Changing a minibinder against an acyl carrier protein

The target is acyl carrier protein from a Deltaproteobacteria bacterium.

Target sequence: MELEQATPTRQAVRKRLAILMHEIAGVPLEQITETASVDNEIQMESVAFTELQVAIEEEYQIEIDPILILELNGFGAIADYVHGRIINGNGGHEQQPG

Starting binder sequence: SIDIKKAYEEAKRVYEASFGASEAELQAYLIQLYYIESRLRRALGEAKDPKIIAELESALNQIDKWEKDVGDRILALRQ

The two are predicted to dock like this:
């Protein structure tokens, strides 16, 4: 069976990522806002962080860099990074015109 | 705020679990140590109380040693 999946929007990735953080790490959904950070509102056990990485990679069939996730720190930036990896992994680079 | 003792004990459990682990498992454990370190280093950058700073520095010093040891073991397995 060939799964024809539309490329998810930035908003769809944000919504799904928040759900994964909630389901895997128990992060309350109301705390996962655009400015939430791994340091504060999105706290989890270290094993949950690696489980979240795997869940994202398997759902979207991408590879993400967990060190970059930690450097980005903020939910909005992390979601944009994940969305960018999805776009690049699903058939091409999205480049912003200069 | 960060619970330094809880974070340190989590790092210790991760390190102790790494003994005898495969290369793939060691890589996952190293990422878990980096996660804990990242949170503690951000807390250190914001800390003002000298007692909190000293506690953070002590925990980070030990976690850095654990990360080095795990990293060295990964490299050894690749040889």
């Amino acid at each position: 069976m060939e799964l024809e999946q539309a490329t998810p929007t930035r908003q769809a990735v944000r919504k799904r990522l928040a759900i994964l953080m909630h389901e895997i790490a128990g992060v309350p959904l109301e705390q996962i806002t655009e400015t939430a950070s791994v340091d504060n509102e999105i706290q989890m056990e270290s094993v949950a962080f690696t489980e979240l990485q795997v869940a994202i990679e398997e759902e979207y069939q991408i590879e993400i860099d967990p060190i970059l996730i930690l450097e980005l720190n903020g939910f909005g930036a992390i979601a944009d990074y994940v969305h960018g990896r999805i776009i690049n992994g699903n058939g091409g680079h999205e480049q912003q015109p200069g | 705020s960060i619970d330094i003792k809880k974070a340190y004990e989590e790092a210790k459990r991760v390190y102790e679990a790494s003994f005898g682990a495969s290369e793939a498992e060691l890589q996952a454990y190293l990422i878990q140590l980096y996660y804990i370190e990242s949170r503690l280093r951000r807390a250190l950058g914001e800390a003002k109380d000298p007692k909190i700073i000293a506690e953070l520095e002590s925990a980070l010093n030990q976690i850095d040693k654990w990360e080095k040891d795990v990293g060295d073991r990964i490299l050894a397995l690749r040889q």

Every structure and binding effect described here is predicted by computer rather than measured.

1. Q: Is the I4V, S22D mutant likely to gain or lose affinity relative to its parent, the starting binder?
A: Likely to lose it. Neither I4, in the binder's first helix, nor its loop residue S22 makes lasting contact with the target, yet the mutant cannot be placed reliably. The contacts offer no explanation, and the parent stays.

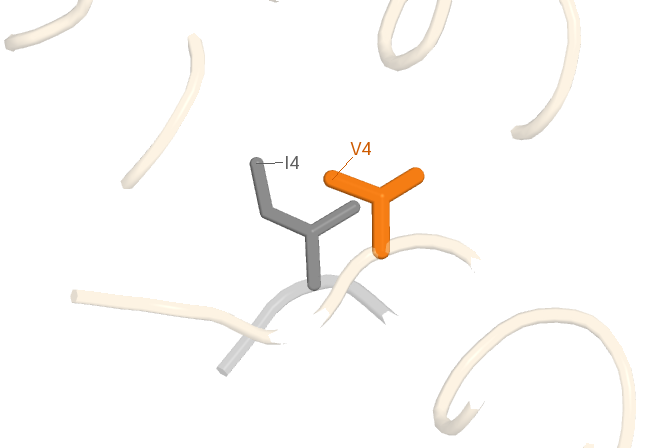
I4V, with no target residue near enough to draw; close-ups show old side chains gray, new ones orange and target residues blue. Throughout, dashed lines are the polar contacts of just the one model drawn; a bond that most other predictions lack is treated as absent in the text.

2. Q: Up, down or flat: how does E10R with I31F affect predicted binding?
A: Sharply down, with no dependable bound structure. The parent's E10, in helix 1, hydrogen-bonds to the side chain and backbone of target S46. Its I31, in helix 2, rests against target F49, T50 and P66. Arginine cannot accept those bonds, and phenylalanine may crowd the patch, so either could be responsible.

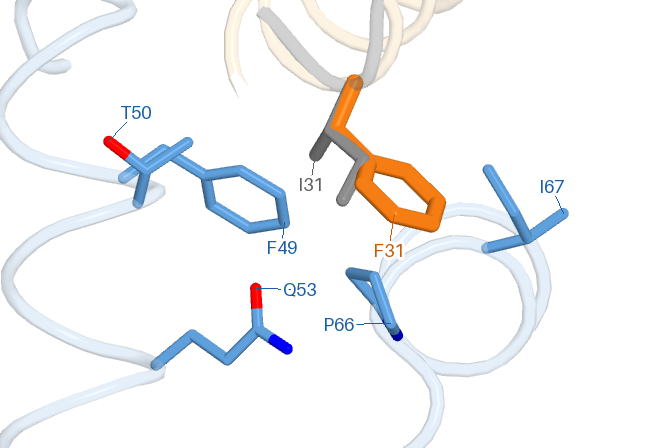
I31F overlaid on the parent's pose, with target F49, T50, Q53, P66 and I67.

3. Q: Good or bad for predicted binding: E37S?
A: Very bad, and the binder's placement becomes uncertain. E37, in helix 2, has no regular partner on the target, so contacts do not explain this. Serine favors helices less than glutamate and might unsettle the main binding helix.

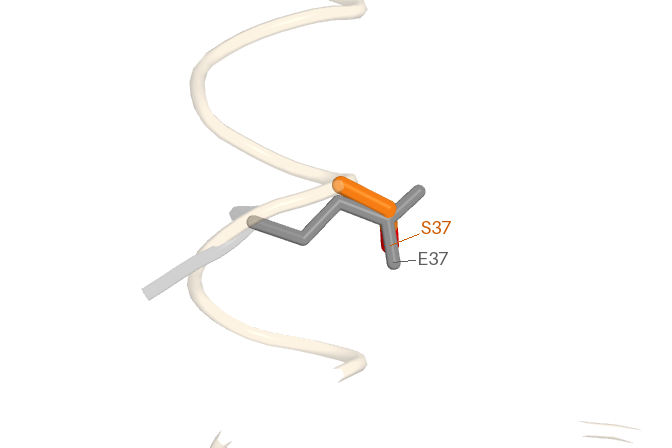
E37S, with no target residue close enough to show.

4. Q: With Y34R, is the binder predicted to become less sticky?
A: No, stickier, and this mutant becomes the parent. Tyrosine and arginine at this helix 2 position both lie against target I67, so the gain has no obvious source. Arginine's long stem can cover a hydrophobic residue, while its charge may suit this acidic target.

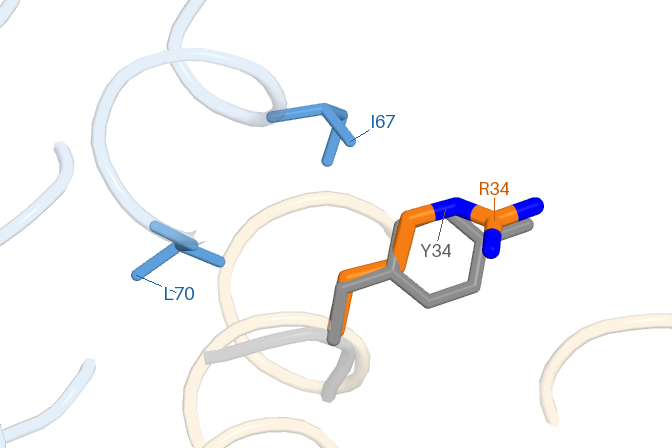
Y34R beside target I67 and L70.

5. Q: Is the E10Q, Y35H, R42Q mutant predicted to outperform the parent?
A: No, it falls far short and has no trustworthy binding geometry. Besides E10, it alters two well-connected helix 2 residues. Y35 nestles among target V38, M44, S46, F49 and L70 and hydrogen-bonds to the M44 backbone. R42 forms a salt bridge with target D39, touches N73 and bonds to the L70 and E71 backbone. The three effects cannot be separated here.

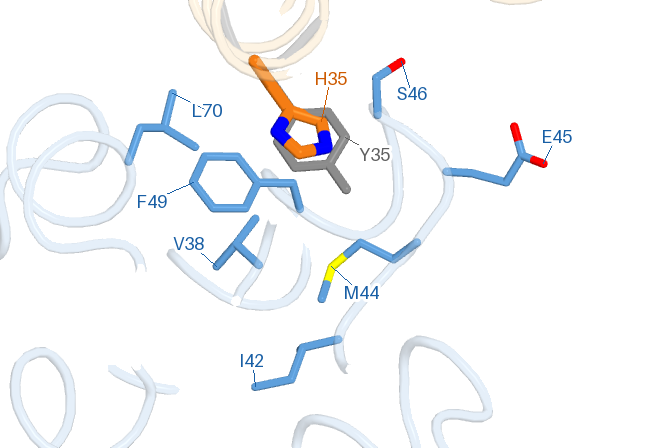
Y35H overlaid on the parent's pose, with target V38, I42, M44, E45, S46, F49 and L70.

6. Q: Would Y35I hurt the binder's modelled grip?
A: Yes, greatly. Isoleucine keeps target S46, F49 and L70 and picks up I67, but loses V38, M44 and the backbone hydrogen bond. Binder R39 now bonds to the M44 backbone, while binder I31 and R42 slip off target F49 and N73, respectively. A short, branched side chain apparently cannot fill tyrosine's space.

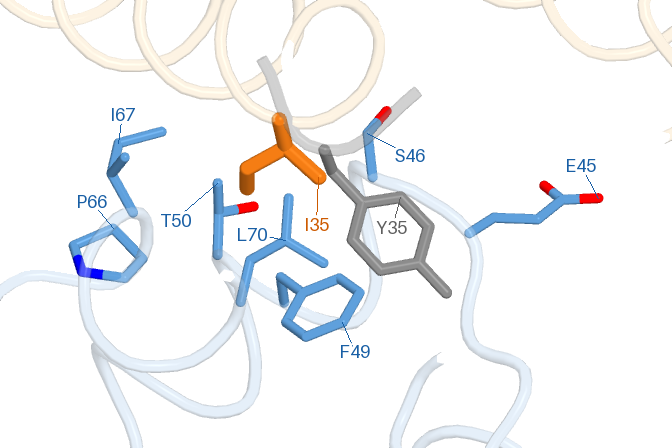
Y35I among target E45, S46, F49, T50, P66, I67 and L70.

7. Q: Is the E10R, I36T mutant likely to gain or lose affinity?
A: Likely to lose a great deal, and no convincing complex emerges. Both original residues meet target S46, E10 through hydrogen bonds and I36, from helix 2, through packing. Arginine might seem a better neighbor for target E45, but both mutants carrying it fare poorly.

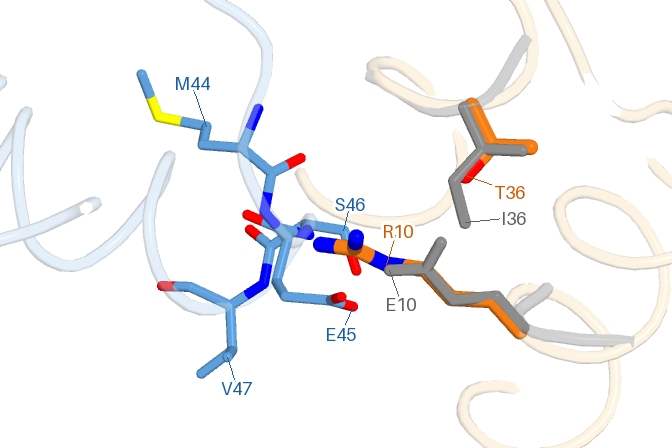
E10R and I36T overlaid on the parent's pose, with target M44, E45, S46 and V47.

8. Q: Up, down or flat: what does E10S with Q32N do to predicted binding?
A: Far down, leaving the docking unresolved. The parent's Q32, in helix 2, lies across target S46, V47 and T50, while E10 bonds to S46. Both replacements are polar but shorter, and may not reach those partners.

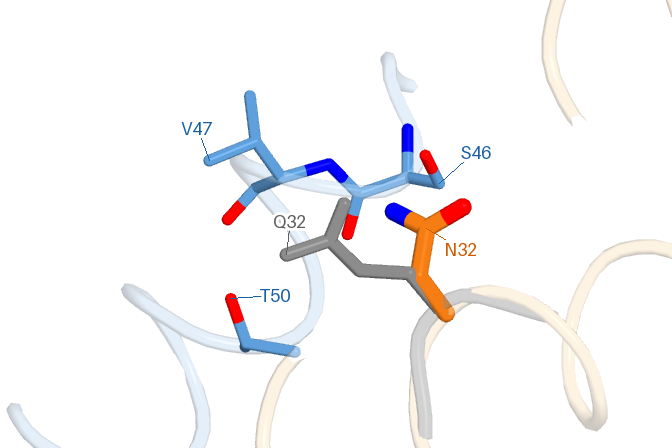
Q32N overlaid on the parent's pose, with target S46, V47 and T50.

9. Q: Good or bad for predicted binding: E10Y, R34E and R39Y together?
A: Very bad, with no settled arrangement on the target. The changes remove the carboxylate that bonds to target S46, reverse the charge beside target I67, and replace a helix 2 arginine that touches target Q43. Any of them could contribute.

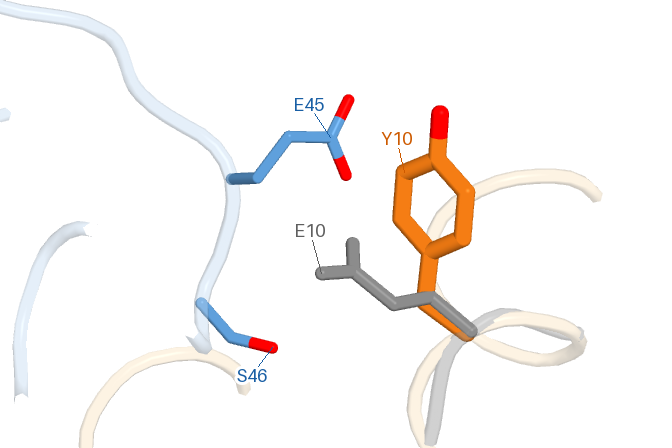
E10Y overlaid on the parent's pose, with target E45 and S46.

10. Q: With E10Q alone, is the binder expected to become less sticky?
A: Yes, much less, and its position becomes unreliable. Glutamine keeps glutamate's size and removes the like charge near target E45, but is a weaker hydrogen-bond acceptor. This suggests that the charged group's hold on target S46 outweighs any repulsion. Losing E10 could itself account for the earlier mutants that replace it.

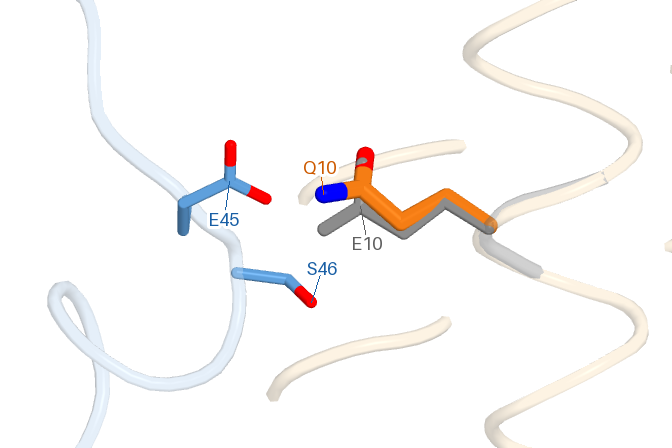
E10Q overlaid on the parent's pose, with target E45 and S46.

11. Q: Is the Y35F, S38V mutant predicted to outperform the parent?
A: No, it underperforms by a wide margin. Phenylalanine keeps tyrosine's packing partners and adds target E45, but lacks the hydroxyl that bonds to the M44 backbone. Valine, a turn along helix 2, touches target L70 as serine does, and binder R42 gains a bond to target N73. The missing hydroxyl is a plausible cause, though valine's poorer fit to helices may contribute.

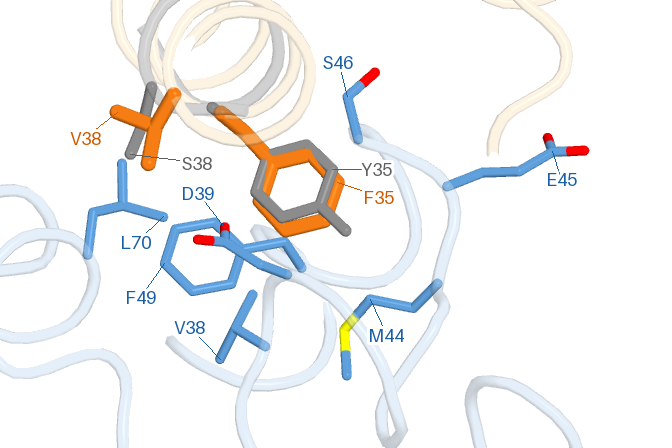
Y35F and S38V with target V38, D39, M44, E45, S46, F49 and L70.

12. Q: Would A28V, R34K and R73K together hurt the modelled grip?
A: No, they would improve it, and all three carry forward. In helix 2, alanine 28 only grazes target T50, whereas the larger valine sits against it. Binder K34 keeps the positive charge and the contact with target I67, and neither residue at 73, in helix 3, engages the target. Valine's added packing may explain the gain, but it is not tested alone.

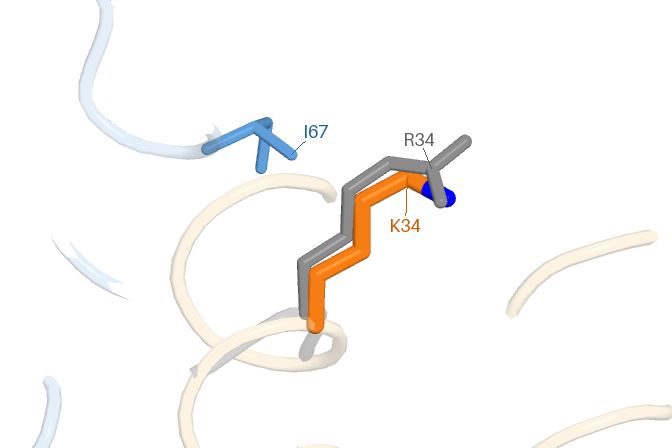
R34K next to target I67.

13. Q: Is the K5P, K34Y mutant likely to gain or lose affinity?
A: Likely to lose much of it. Binder position 5 makes no sustained contact before or after, and tyrosine meets target I67 just as lysine does, so the contacts are uninformative. Proline may disturb helix 1, and tyrosine at 34 already trails arginine in mutant 4.

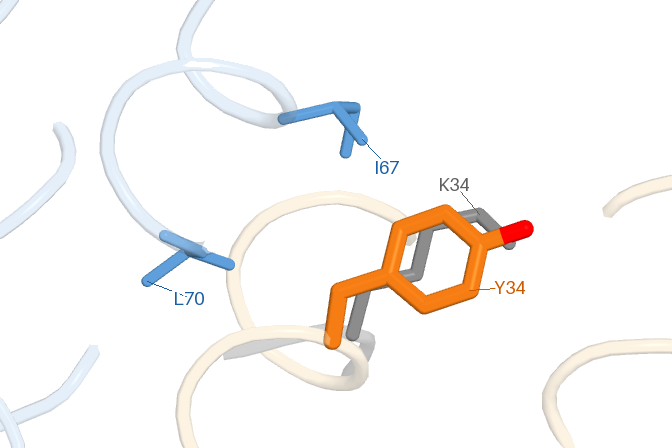
K34Y beside target I67 and L70.

14. Q: Up, down or flat: how does Y35E affect predicted binding?
A: Steeply down, with no credible placement. The parent's ring sits among target V38, M44, F49 and L70. Glutamate offers this greasy pocket a charge that is probably costly to bury, and it cannot donate tyrosine's hydrogen bond.

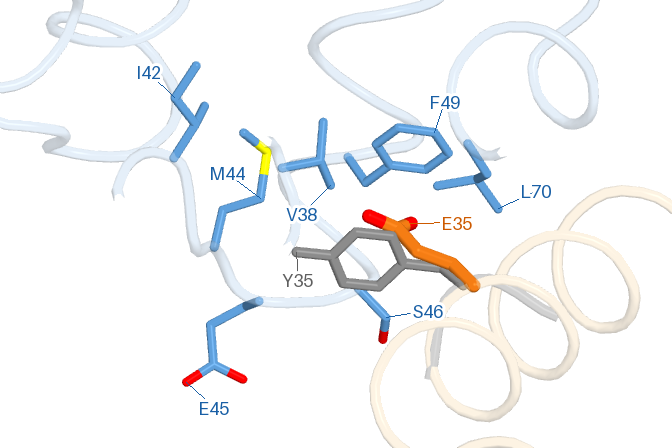
Y35E overlaid on the parent's pose, with target V38, I42, M44, E45, S46, F49 and L70.

15. Q: Good or bad for predicted binding: K34F with I36N?
A: Very bad. Phenylalanine keeps lysine's contact with target I67 but drops the charge, while asparagine only brushes target S46, which isoleucine presses against. The lost charge, the looser packing or both may matter.

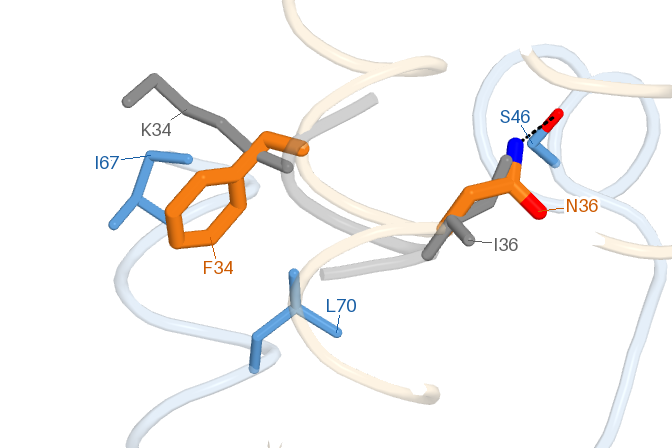
K34F and I36N with target S46, I67 and L70.

16. Q: With S38L and R42E, is the binder predicted to become less sticky?
A: No, stickier, and this becomes the parent. Leucine keeps serine's contact with target L70 and extends to D39. Glutamate gives up arginine's salt bridge to target D39 and its contact with N73. It stays against D39 despite the like charge, and hydrogen-bonds to target N40. Binder I31 also reaches target I67, while binder Y35 and R39 gain bonds to the backbones of target V38 and M44, respectively. A snugger overall fit may repay the lost salt bridge, though neither change can take sole credit.

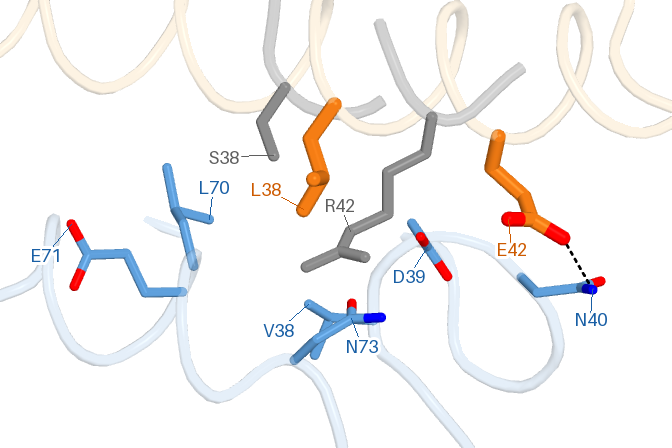
R42E and S38L with target V38, D39, N40, L70, E71 and N73.

17. Q: Is the E42V mutant predicted to outperform the parent?
A: No, it does far worse. Valine still touches target D39 and removes the like charge, but loses the packing and hydrogen bond with N40. Binder E46 loses its bond to N40 too. This target loop seems to favor a long polar partner.

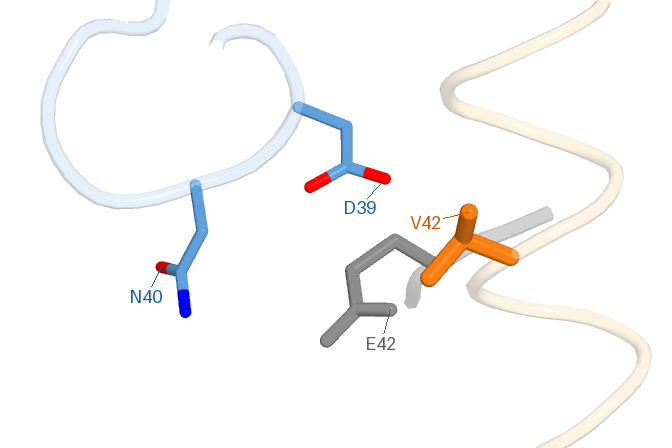
E42V near target D39 and N40.

18. Q: Would Y35H, I36V and R39A together hurt the modelled grip?
A: Yes, severely, leaving the bound arrangement in doubt. All three side chains shrink. Histidine probably cannot match tyrosine's reach to the backbone of target V38 and M44, valine offers target S46 less surface, and alanine lacks arginine's reach to Q43 and M44. Their separate costs are unknown.

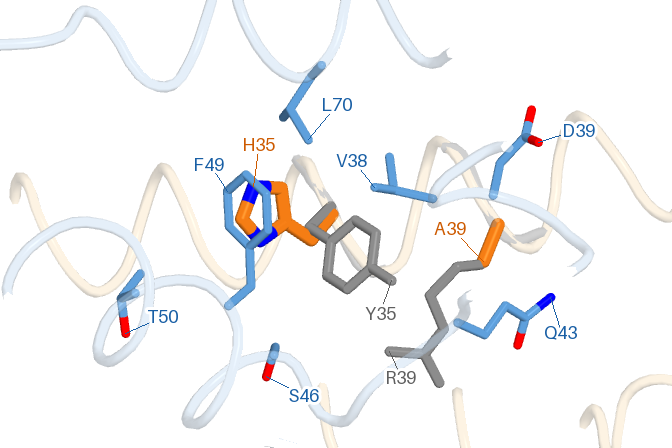
Y35H and R39A overlaid on the parent's pose, with target V38, D39, Q43, S46, F49, T50 and L70.

19. Q: Is the E10T, Y35L, R39T mutant likely to gain or lose affinity?
A: Likely to lose heavily, and no well-defined complex appears. The changes remove the groups that hydrogen-bond to target S46, V38 and M44. Leucine is hydrophobic but has neither tyrosine's ring nor its hydroxyl, and replacing E10 might be enough on its own.

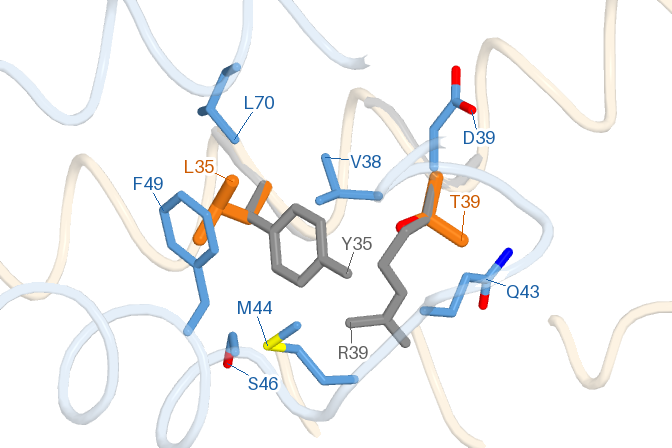
Y35L and R39T overlaid on the parent's pose, with target V38, D39, Q43, M44, S46, F49 and L70.

The best design is mutant 16, which differs from the start by A28V, Y34K, S38L, R42E and R73K. It is predicted to bind far better, and its interface is modelled with confidence.

Final binder sequence: SIDIKKAYEEAKRVYEASFGASEAELQVYLIQLKYIELRLREALGEAKDPKIIAELESALNQIDKWEKDVGDKILALRQ

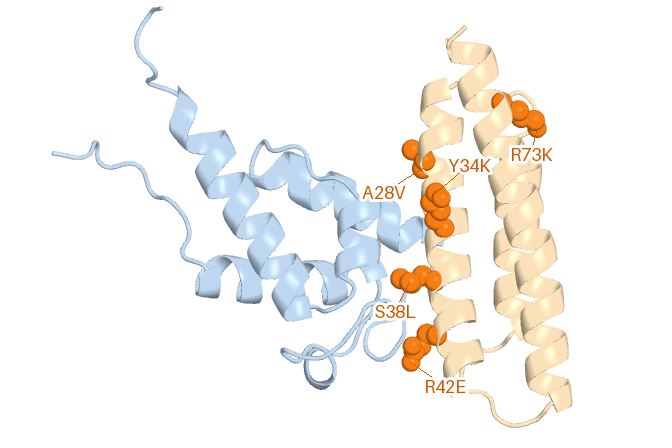
The final complex, with the target pale blue, the binder pale orange and side chains that differ from the start as orange spheres.

Against this target, the predictions favor a binder anchored by Y35 and E10. Tyrosine fills the hydrophobic pocket and bonds to the backbone of target V38 and M44. Glutamate holds target S46 despite nearby E45, which forms a salt bridge with binder K6. Every mutant replacing either anchor does far worse.

Around them, the favored design uses hydrophobic V28, I31, I36 and L38 to cover target T50, F49, P66, I67, S46 and L70. Its long polar residues reach hydrogen-bond partners: Q32 to target T50, R39 to the M44 backbone, and E42 and E46 to N40. Position 34 appears to prefer arginine or lysine to an aromatic ring, although K34 makes no steady contact in the final model. Many of these preferences rest on combined changes and are tentative.

The predictions argue against shrinking the central side chains, burying a charge at 35, or giving up hydrogen bonds merely to remove a like charge. Even residues without target contacts, such as binder E37, can be costly to change.